Researcher: The binder covers a patch of aromatic and polar side chains on DNA polymerase III subunit chi from Cellvibrionales.

The target is: MTSVSFYKLSGDLQVALALVCQLAQKAINANQQVLCLVPDMDTAQQLDKLLWDFQASAFVPHGLGTEHLPIAISADNSDPGEHHGILINLQGAIPTWFSRFERVMEVIYPEPAYEQAKRDNFKFYKERGYPLSFHDLTEKFKP

The starting 64-residue minibinder is: GPMTVEERRRYVRLTKARLQKGLRAYKRDPGSPAIREEVLRLGLIHWNAKMALLRAEAEERARQ

This is the structural model for those sequences.
Amino acid sequence: MTSVSFYKLSGDLQVALALVCQLAQKAINANQQVLCLVPDMDTAQQLDKLLWDFQASAFVPHGLGTEHLPIAISADNSDPGEHHGILINLQGAIPTWFSRFERVMEVIYPEPAYEQAKRDNFKFYKERGYPLSFHDLTEKFKP
Amino acid sequence: GPMTVEERRRYVRLTKARLQKGLRAYKRDPGSPAIREEVLRLGLIHWNAKMALLRAEAEERARQ
């Protein structure tokens, strides 16, 4: 059964992208593939650039789209490709195929409509009995 | 015959070393498309080697 983790941040999208880089590296170190679902192609390009800059001591192959890459970055919530390991969700909506994944990571940063969508997502998973964990990083994560 | 688990561990170490060389070249010229392509290629080879090792180790444990 898919497990779900929520990560609550202070700051903005840039703080969220920094956390995504760390979560993706941890996943790769645990030999898990990652699909990063982002809101648009501008965000996808920003994350791709950050992953290049993040590679101080280790490199993780990454790219745009849903191809068979260890880290794939997509703005398209209709097609997960062949991914089924870890889904990092930076969209407000839960993709309909979320349950294909072993783990879903919901990243929250304070933007009113986005934050409300994440509260709705938490209720969705809780009402359906998915294993949930919540990580309040608002004071602990400062990139 | 098929690679042993120890041969796969050696290949993981080799592909990691090759990737590290590529990353040093990248740090010296991070704007080069050719270097970026090479680093991605080396990274995928290393990743695939790690996945093959993980599968081989799991198969060995299942026999015991």

What meets what?

Modeller: All structures and outcomes here are computed, not measured. Binder Y26, R36, V39 and L40 gather around the target's helical W52, while L23, V39 and L40 meet its loop residue F59. Along the binder's second helix, L44 reaches target P61 and L69, W47 covers I28, N31, Q33 and P70, and M51 and L54 rest against N31.

Researcher: Is V39->I/L40->A tolerated without loss of affinity?

Modeller: No, predicted affinity falls. I39 keeps valine's contacts, but A40 loses target W52 and P61 and only grazes F59. Alanine is probably too short to fill that space.

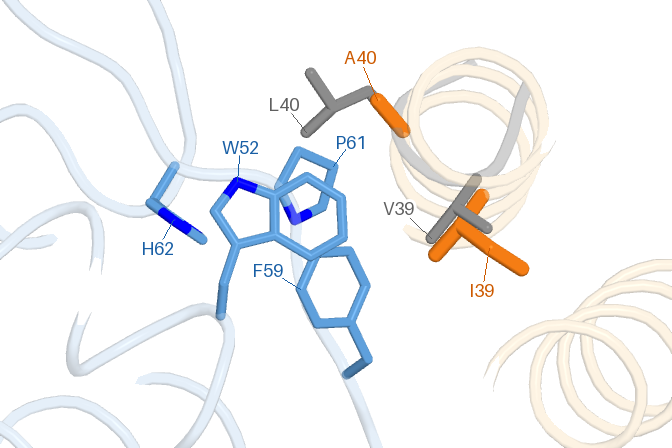
V39->I/L40->A near target W52, F59 and P61, with old side chains gray, new ones orange and target residues blue. These views use one predicted model apiece and draw its polar contacts as dashes; the description keeps to bonds found in a majority of the models.

Researcher: Any binding penalty from Y26->L/R36->M?

Modeller: Yes, a large predicted penalty. Both original residues lean on target W52, and the variant has no reliable placement. Tyrosine and arginine may offer that ring something these nonpolar replacements cannot.

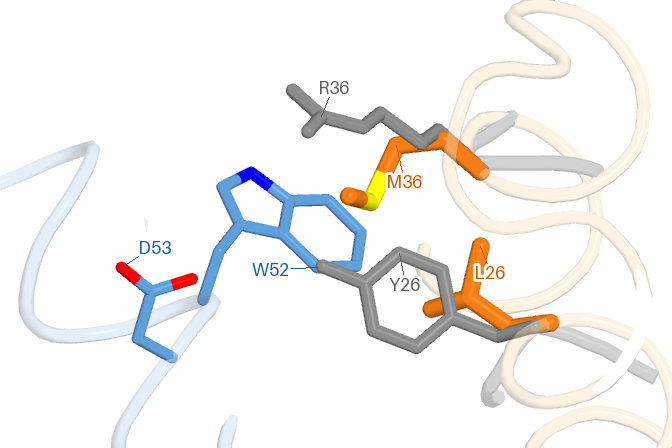
Y26->L/R36->M laid onto the earlier pose, beside target W52 and D53.

Researcher: Can you tell me whether L40->T/G43->Y damages the interface?

Modeller: Yes, binding likely suffers, and the pose becomes uncertain. Threonine shortens a side chain that spans target W52, F59 and P61, while tyrosine adds bulk where glycine skims P61. Either could be responsible.

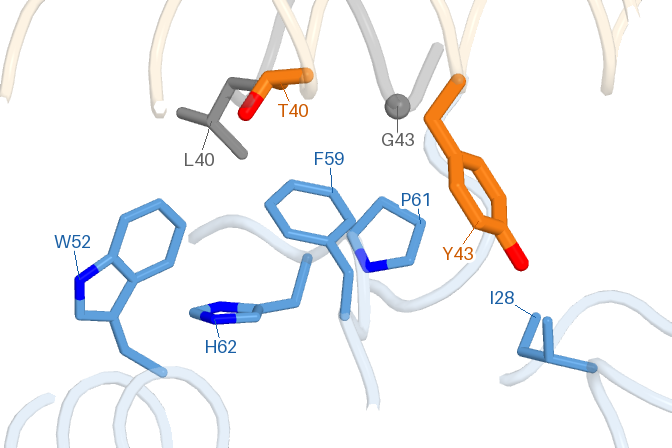
L40->T/G43->Y near target W52, F59 and P61.

Researcher: Would G43->M/L54->R be a step backward?

Modeller: Yes, predicted binding worsens sharply, with no dependable pose. Methionine may crowd target P61, and arginine replaces a leucine resting on N31, but their effects cannot be separated.

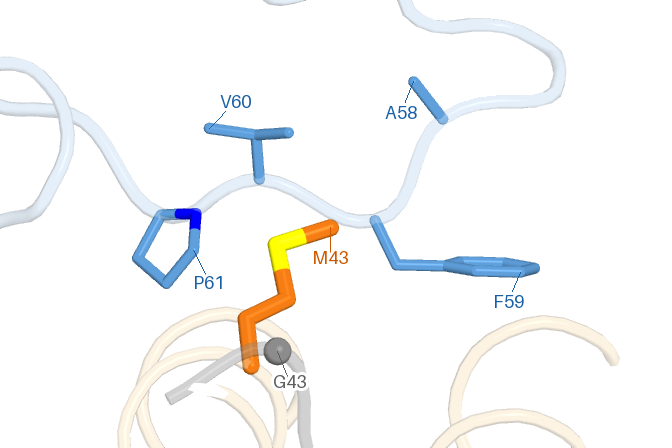
G43->M beside target F59 and P61.

Researcher: Is L19->D/L40->V tolerated?

Modeller: No, some predicted affinity is lost. In the first helix, D19 moves closer to target F59, and Q20 and L23 gain A58. However, V40 loses P61, and a carboxylate plausibly makes a poor neighbour for phenylalanine.

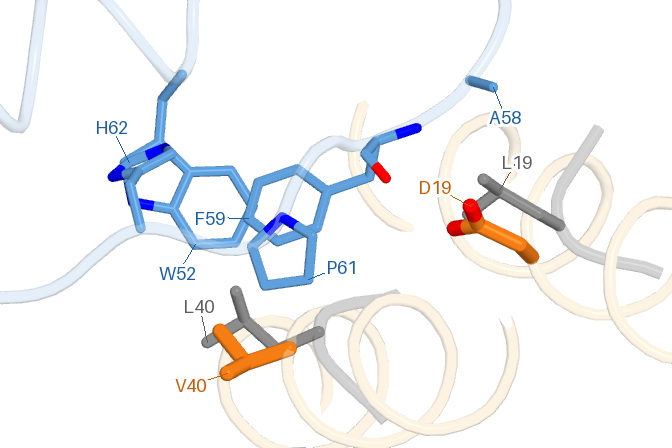
L19->D/L40->V near target W52, A58, F59 and P61.

Researcher: Any penalty from L23->M/Y26->K?

Modeller: None; the prediction is a bonus, making this the best design so far. M23 keeps contact with target F59. K26 lies against W52, as tyrosine did, and adds a hydrogen bond to its backbone. Binder R36 also gains a salt bridge to target D48. These polar links may explain the gain, and both changes carry forward.

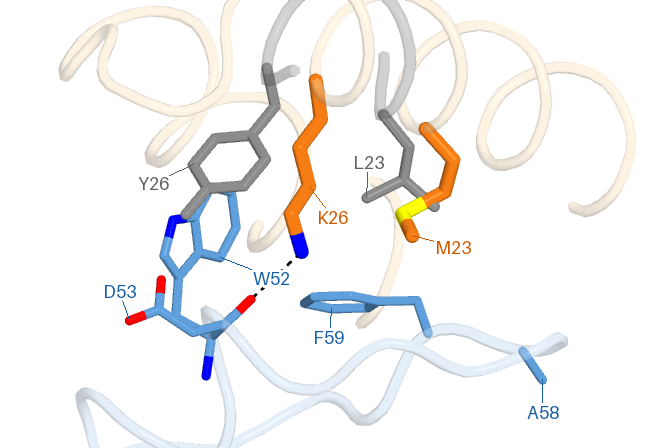
L23->M/Y26->K beside target W52 and F59.

Researcher: Does M23->D/H46->F damage the interface?

Modeller: Yes, binding likely suffers badly. D23 gives up target F59 and only brushes S57 and A58, while position 46 makes no lasting contact before or after. Binder K50 gains a hydrogen bond to target N31, but trading nonpolar contact for a charge probably costs more.

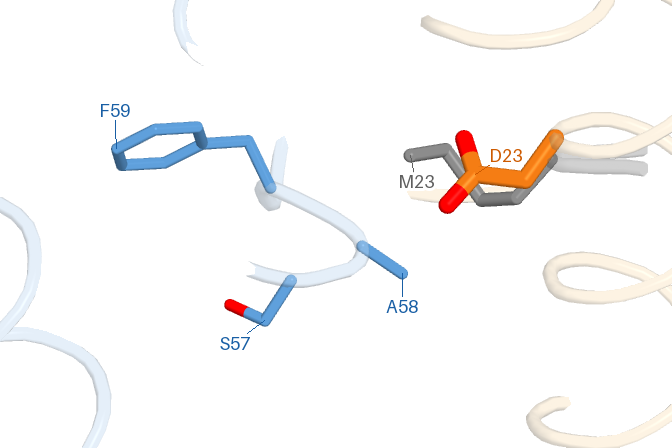
M23->D near target S57, A58 and F59.

Researcher: Would L19->N/W47->E be a step backward?

Modeller: Yes, a long one in the predictions. N19 stays against target F59 and hydrogen-bonds to its backbone, but E47 keeps only P70, abandoning I28, N31, Q32 and Q33. Losing tryptophan's broad ring is the likelier cause.

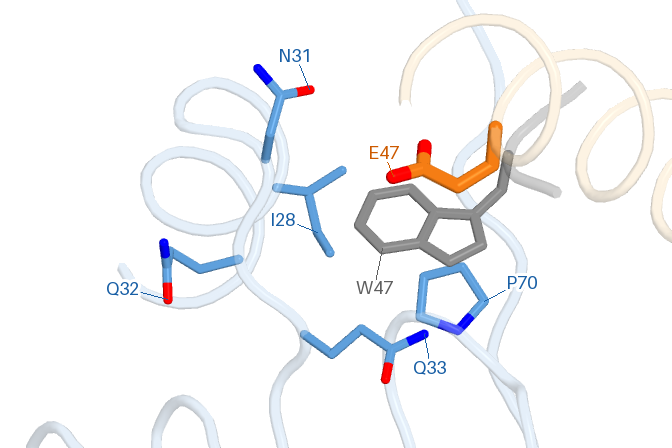
W47->E among target I28, N31, Q32, Q33 and P70.

Researcher: Can the binder take K26->I/R36->L without losing affinity?

Modeller: No, predicted affinity drops steeply, and no trustworthy pose emerges. These nonpolar side chains can form neither the hydrogen bond to target W52's backbone nor the salt bridge to D48, which may be why.

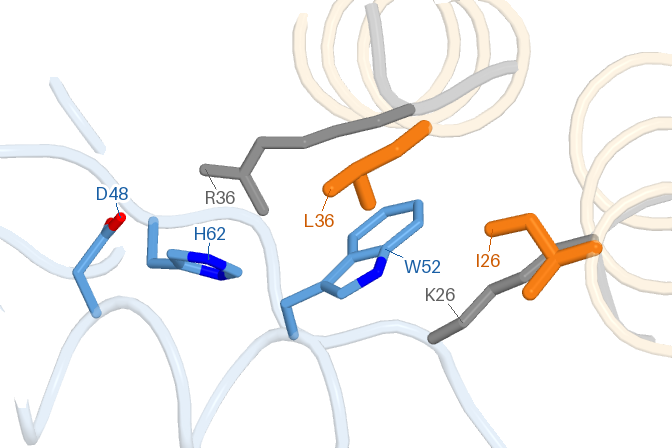
K26->I/R36->L laid onto the earlier pose, near target D48 and W52.

Researcher: Any binding penalty from L19->Y/M51->Q?

Modeller: None; predicted binding improves, and this becomes the best design so far. Y19 lies against target F59 and hydrogen-bonds to A58's backbone, whereas Q51 touches N31 less than methionine did. F59 exchanges binder partners, leaving M23, V39 and L40 for H46 and W47. That rearrangement may help, though neither change is tested alone.

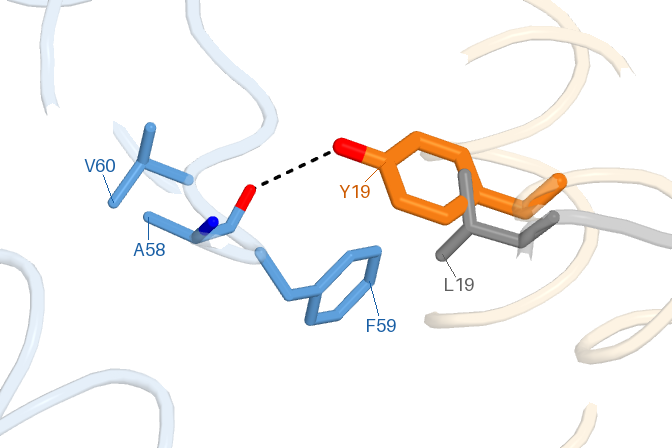
L19->Y beside target A58 and F59.

Researcher: Can you tell whether L44->V/H46->L harms the interface?

Modeller: It likely benefits binding, so both changes join the best design so far. L46 replaces histidine against target F59, plausibly a better nonpolar match. The smaller V44 eases off P70, only skimming it, P61 and L69. Elsewhere, binder L40 gains target H62, on a strand, and Q51 hydrogen-bonds to N31.

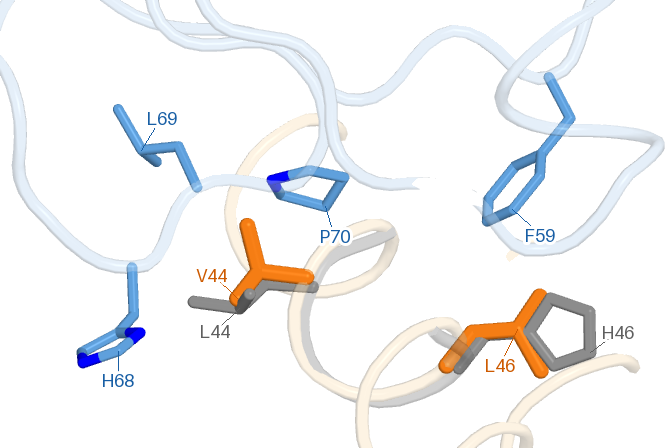
L44->V/H46->L near target F59, L69 and P70.

Researcher: Would V44->R/L46->F set the binder back?

Modeller: Yes, predicted binding worsens. R44 only grazes target P61 and L69, with no salt bridge for its charge, and F46 still meets F59. The contacts change too little to explain the loss.

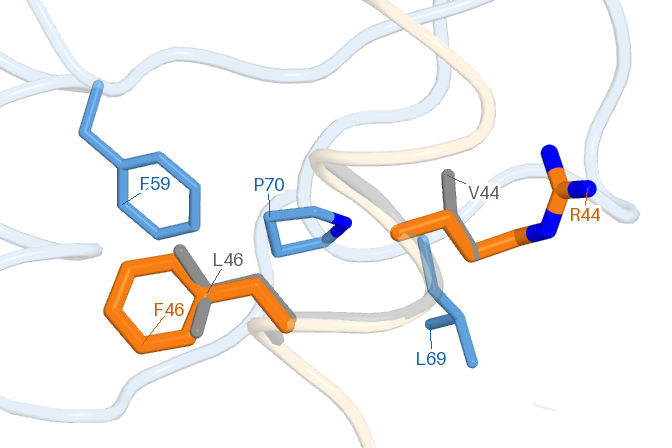
V44->R/L46->F near target F59, L69 and P70.

Researcher: Is G43->D/L46->M tolerated?

Modeller: No, much predicted affinity is lost, and the binder adopts a different pose. M46 has no lasting contact, while D43 meets target F124 and forms a salt bridge with R128. Aspartate may fit poorly where glycine sat near F59 and P61.

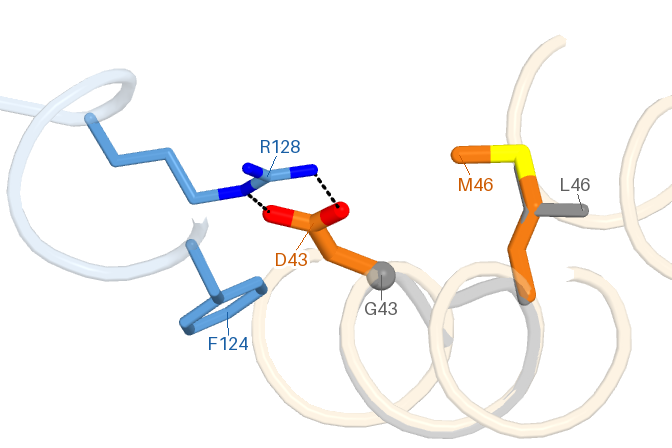
G43->D/L46->M near target F124 and R128, with the old binder laid onto the new pose.

Researcher: Any penalty from R36->D/L40->M?

Modeller: Yes, a heavy one is predicted. M40 keeps leucine's contacts and adds target P61. D36 still touches W52, but loses the salt bridge and probably repels D48. Binder K26 and V39 also lose W52, suggesting that arginine supports this whole cluster.

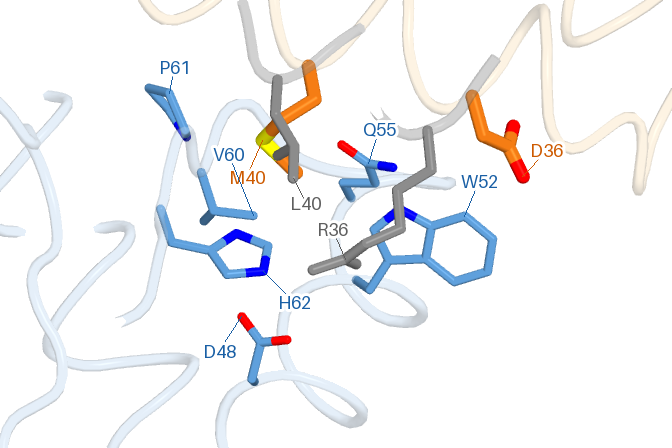
R36->D/L40->M near target D48, W52, P61 and H62.

Researcher: Does L40->K/Q51->M damage the interface?

Modeller: No, binding likely holds about level. K40 keeps target W52 and H62 and adds a salt bridge to D48, while M51 trades the hydrogen bond to N31 for simple contact. The effects may cancel, and the best design so far keeps L40 and Q51.

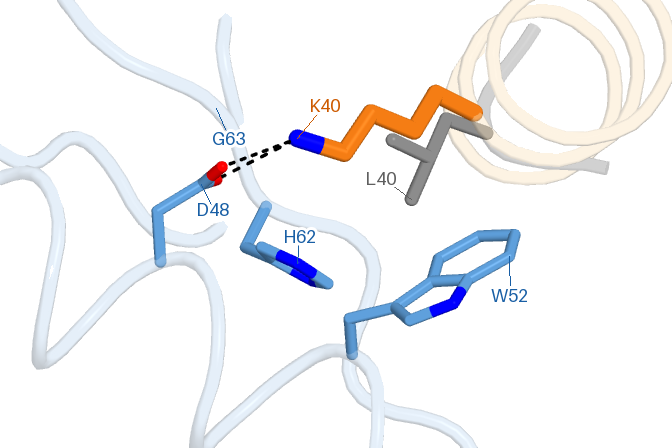
L40->K near target D48, W52 and H62.

Researcher: Would L40->T/Q51->A be a step backward?

Modeller: Yes, predicted binding weakens. T40 only brushes target W52 and H62, and A51 loses N31. Both side chains seem too short to reach their partners well.

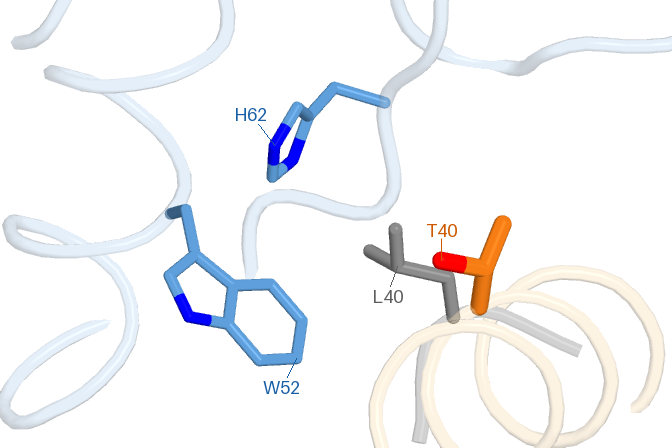
L40->T beside target W52 and H62.

Researcher: Which design comes out best overall?

Modeller: The one carrying L19->Y/L23->M/Y26->K/L44->V/H46->L/M51->Q. Its predicted binding is far better than the start's, and its interface is modelled with confidence.

Its sequence is: GPMTVEERRRYVRLTKARYQKGMRAKKRDPGSPAIREEVLRLGVILWNAKQALLRAEAEERARQ

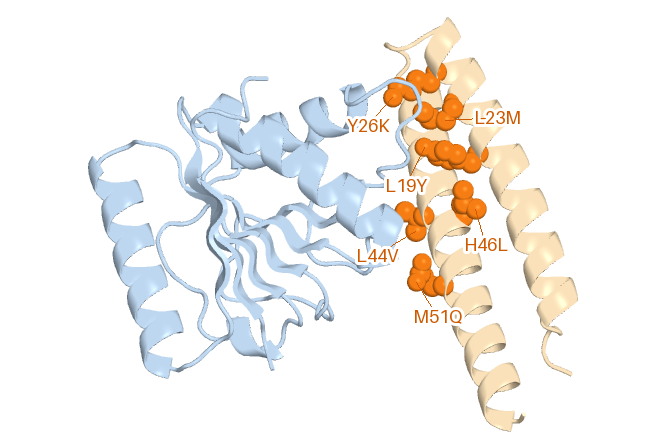
The final complex, with the target pale blue, the binder pale orange and side chains that differ from the start as orange spheres.

Researcher: What does this target want from a binder?

Modeller: Changes come in pairs, so individual preferences are inferences. Around target W52, the predictions favor long, positively charged side chains: K26 to reach its backbone and R36 to pair with D48, with V39 alongside. Position 40 needs enough length to span W52 and H62, as leucine or lysine provides.

Against target F59, they favor Y19 and L46. Binder W47 supplies a broad ring linking F59 to I28, N31 through Q33, and P70, while Q51 hydrogen-bonds to N31 and L54 rests beside it. Near target P61, they favor staying small, with G43 and V44.

They argue against short side chains at binder position 40, replacing G43, making 26 and 36 nonpolar together, and placing acidic residues at 19, 23, 36 or 47.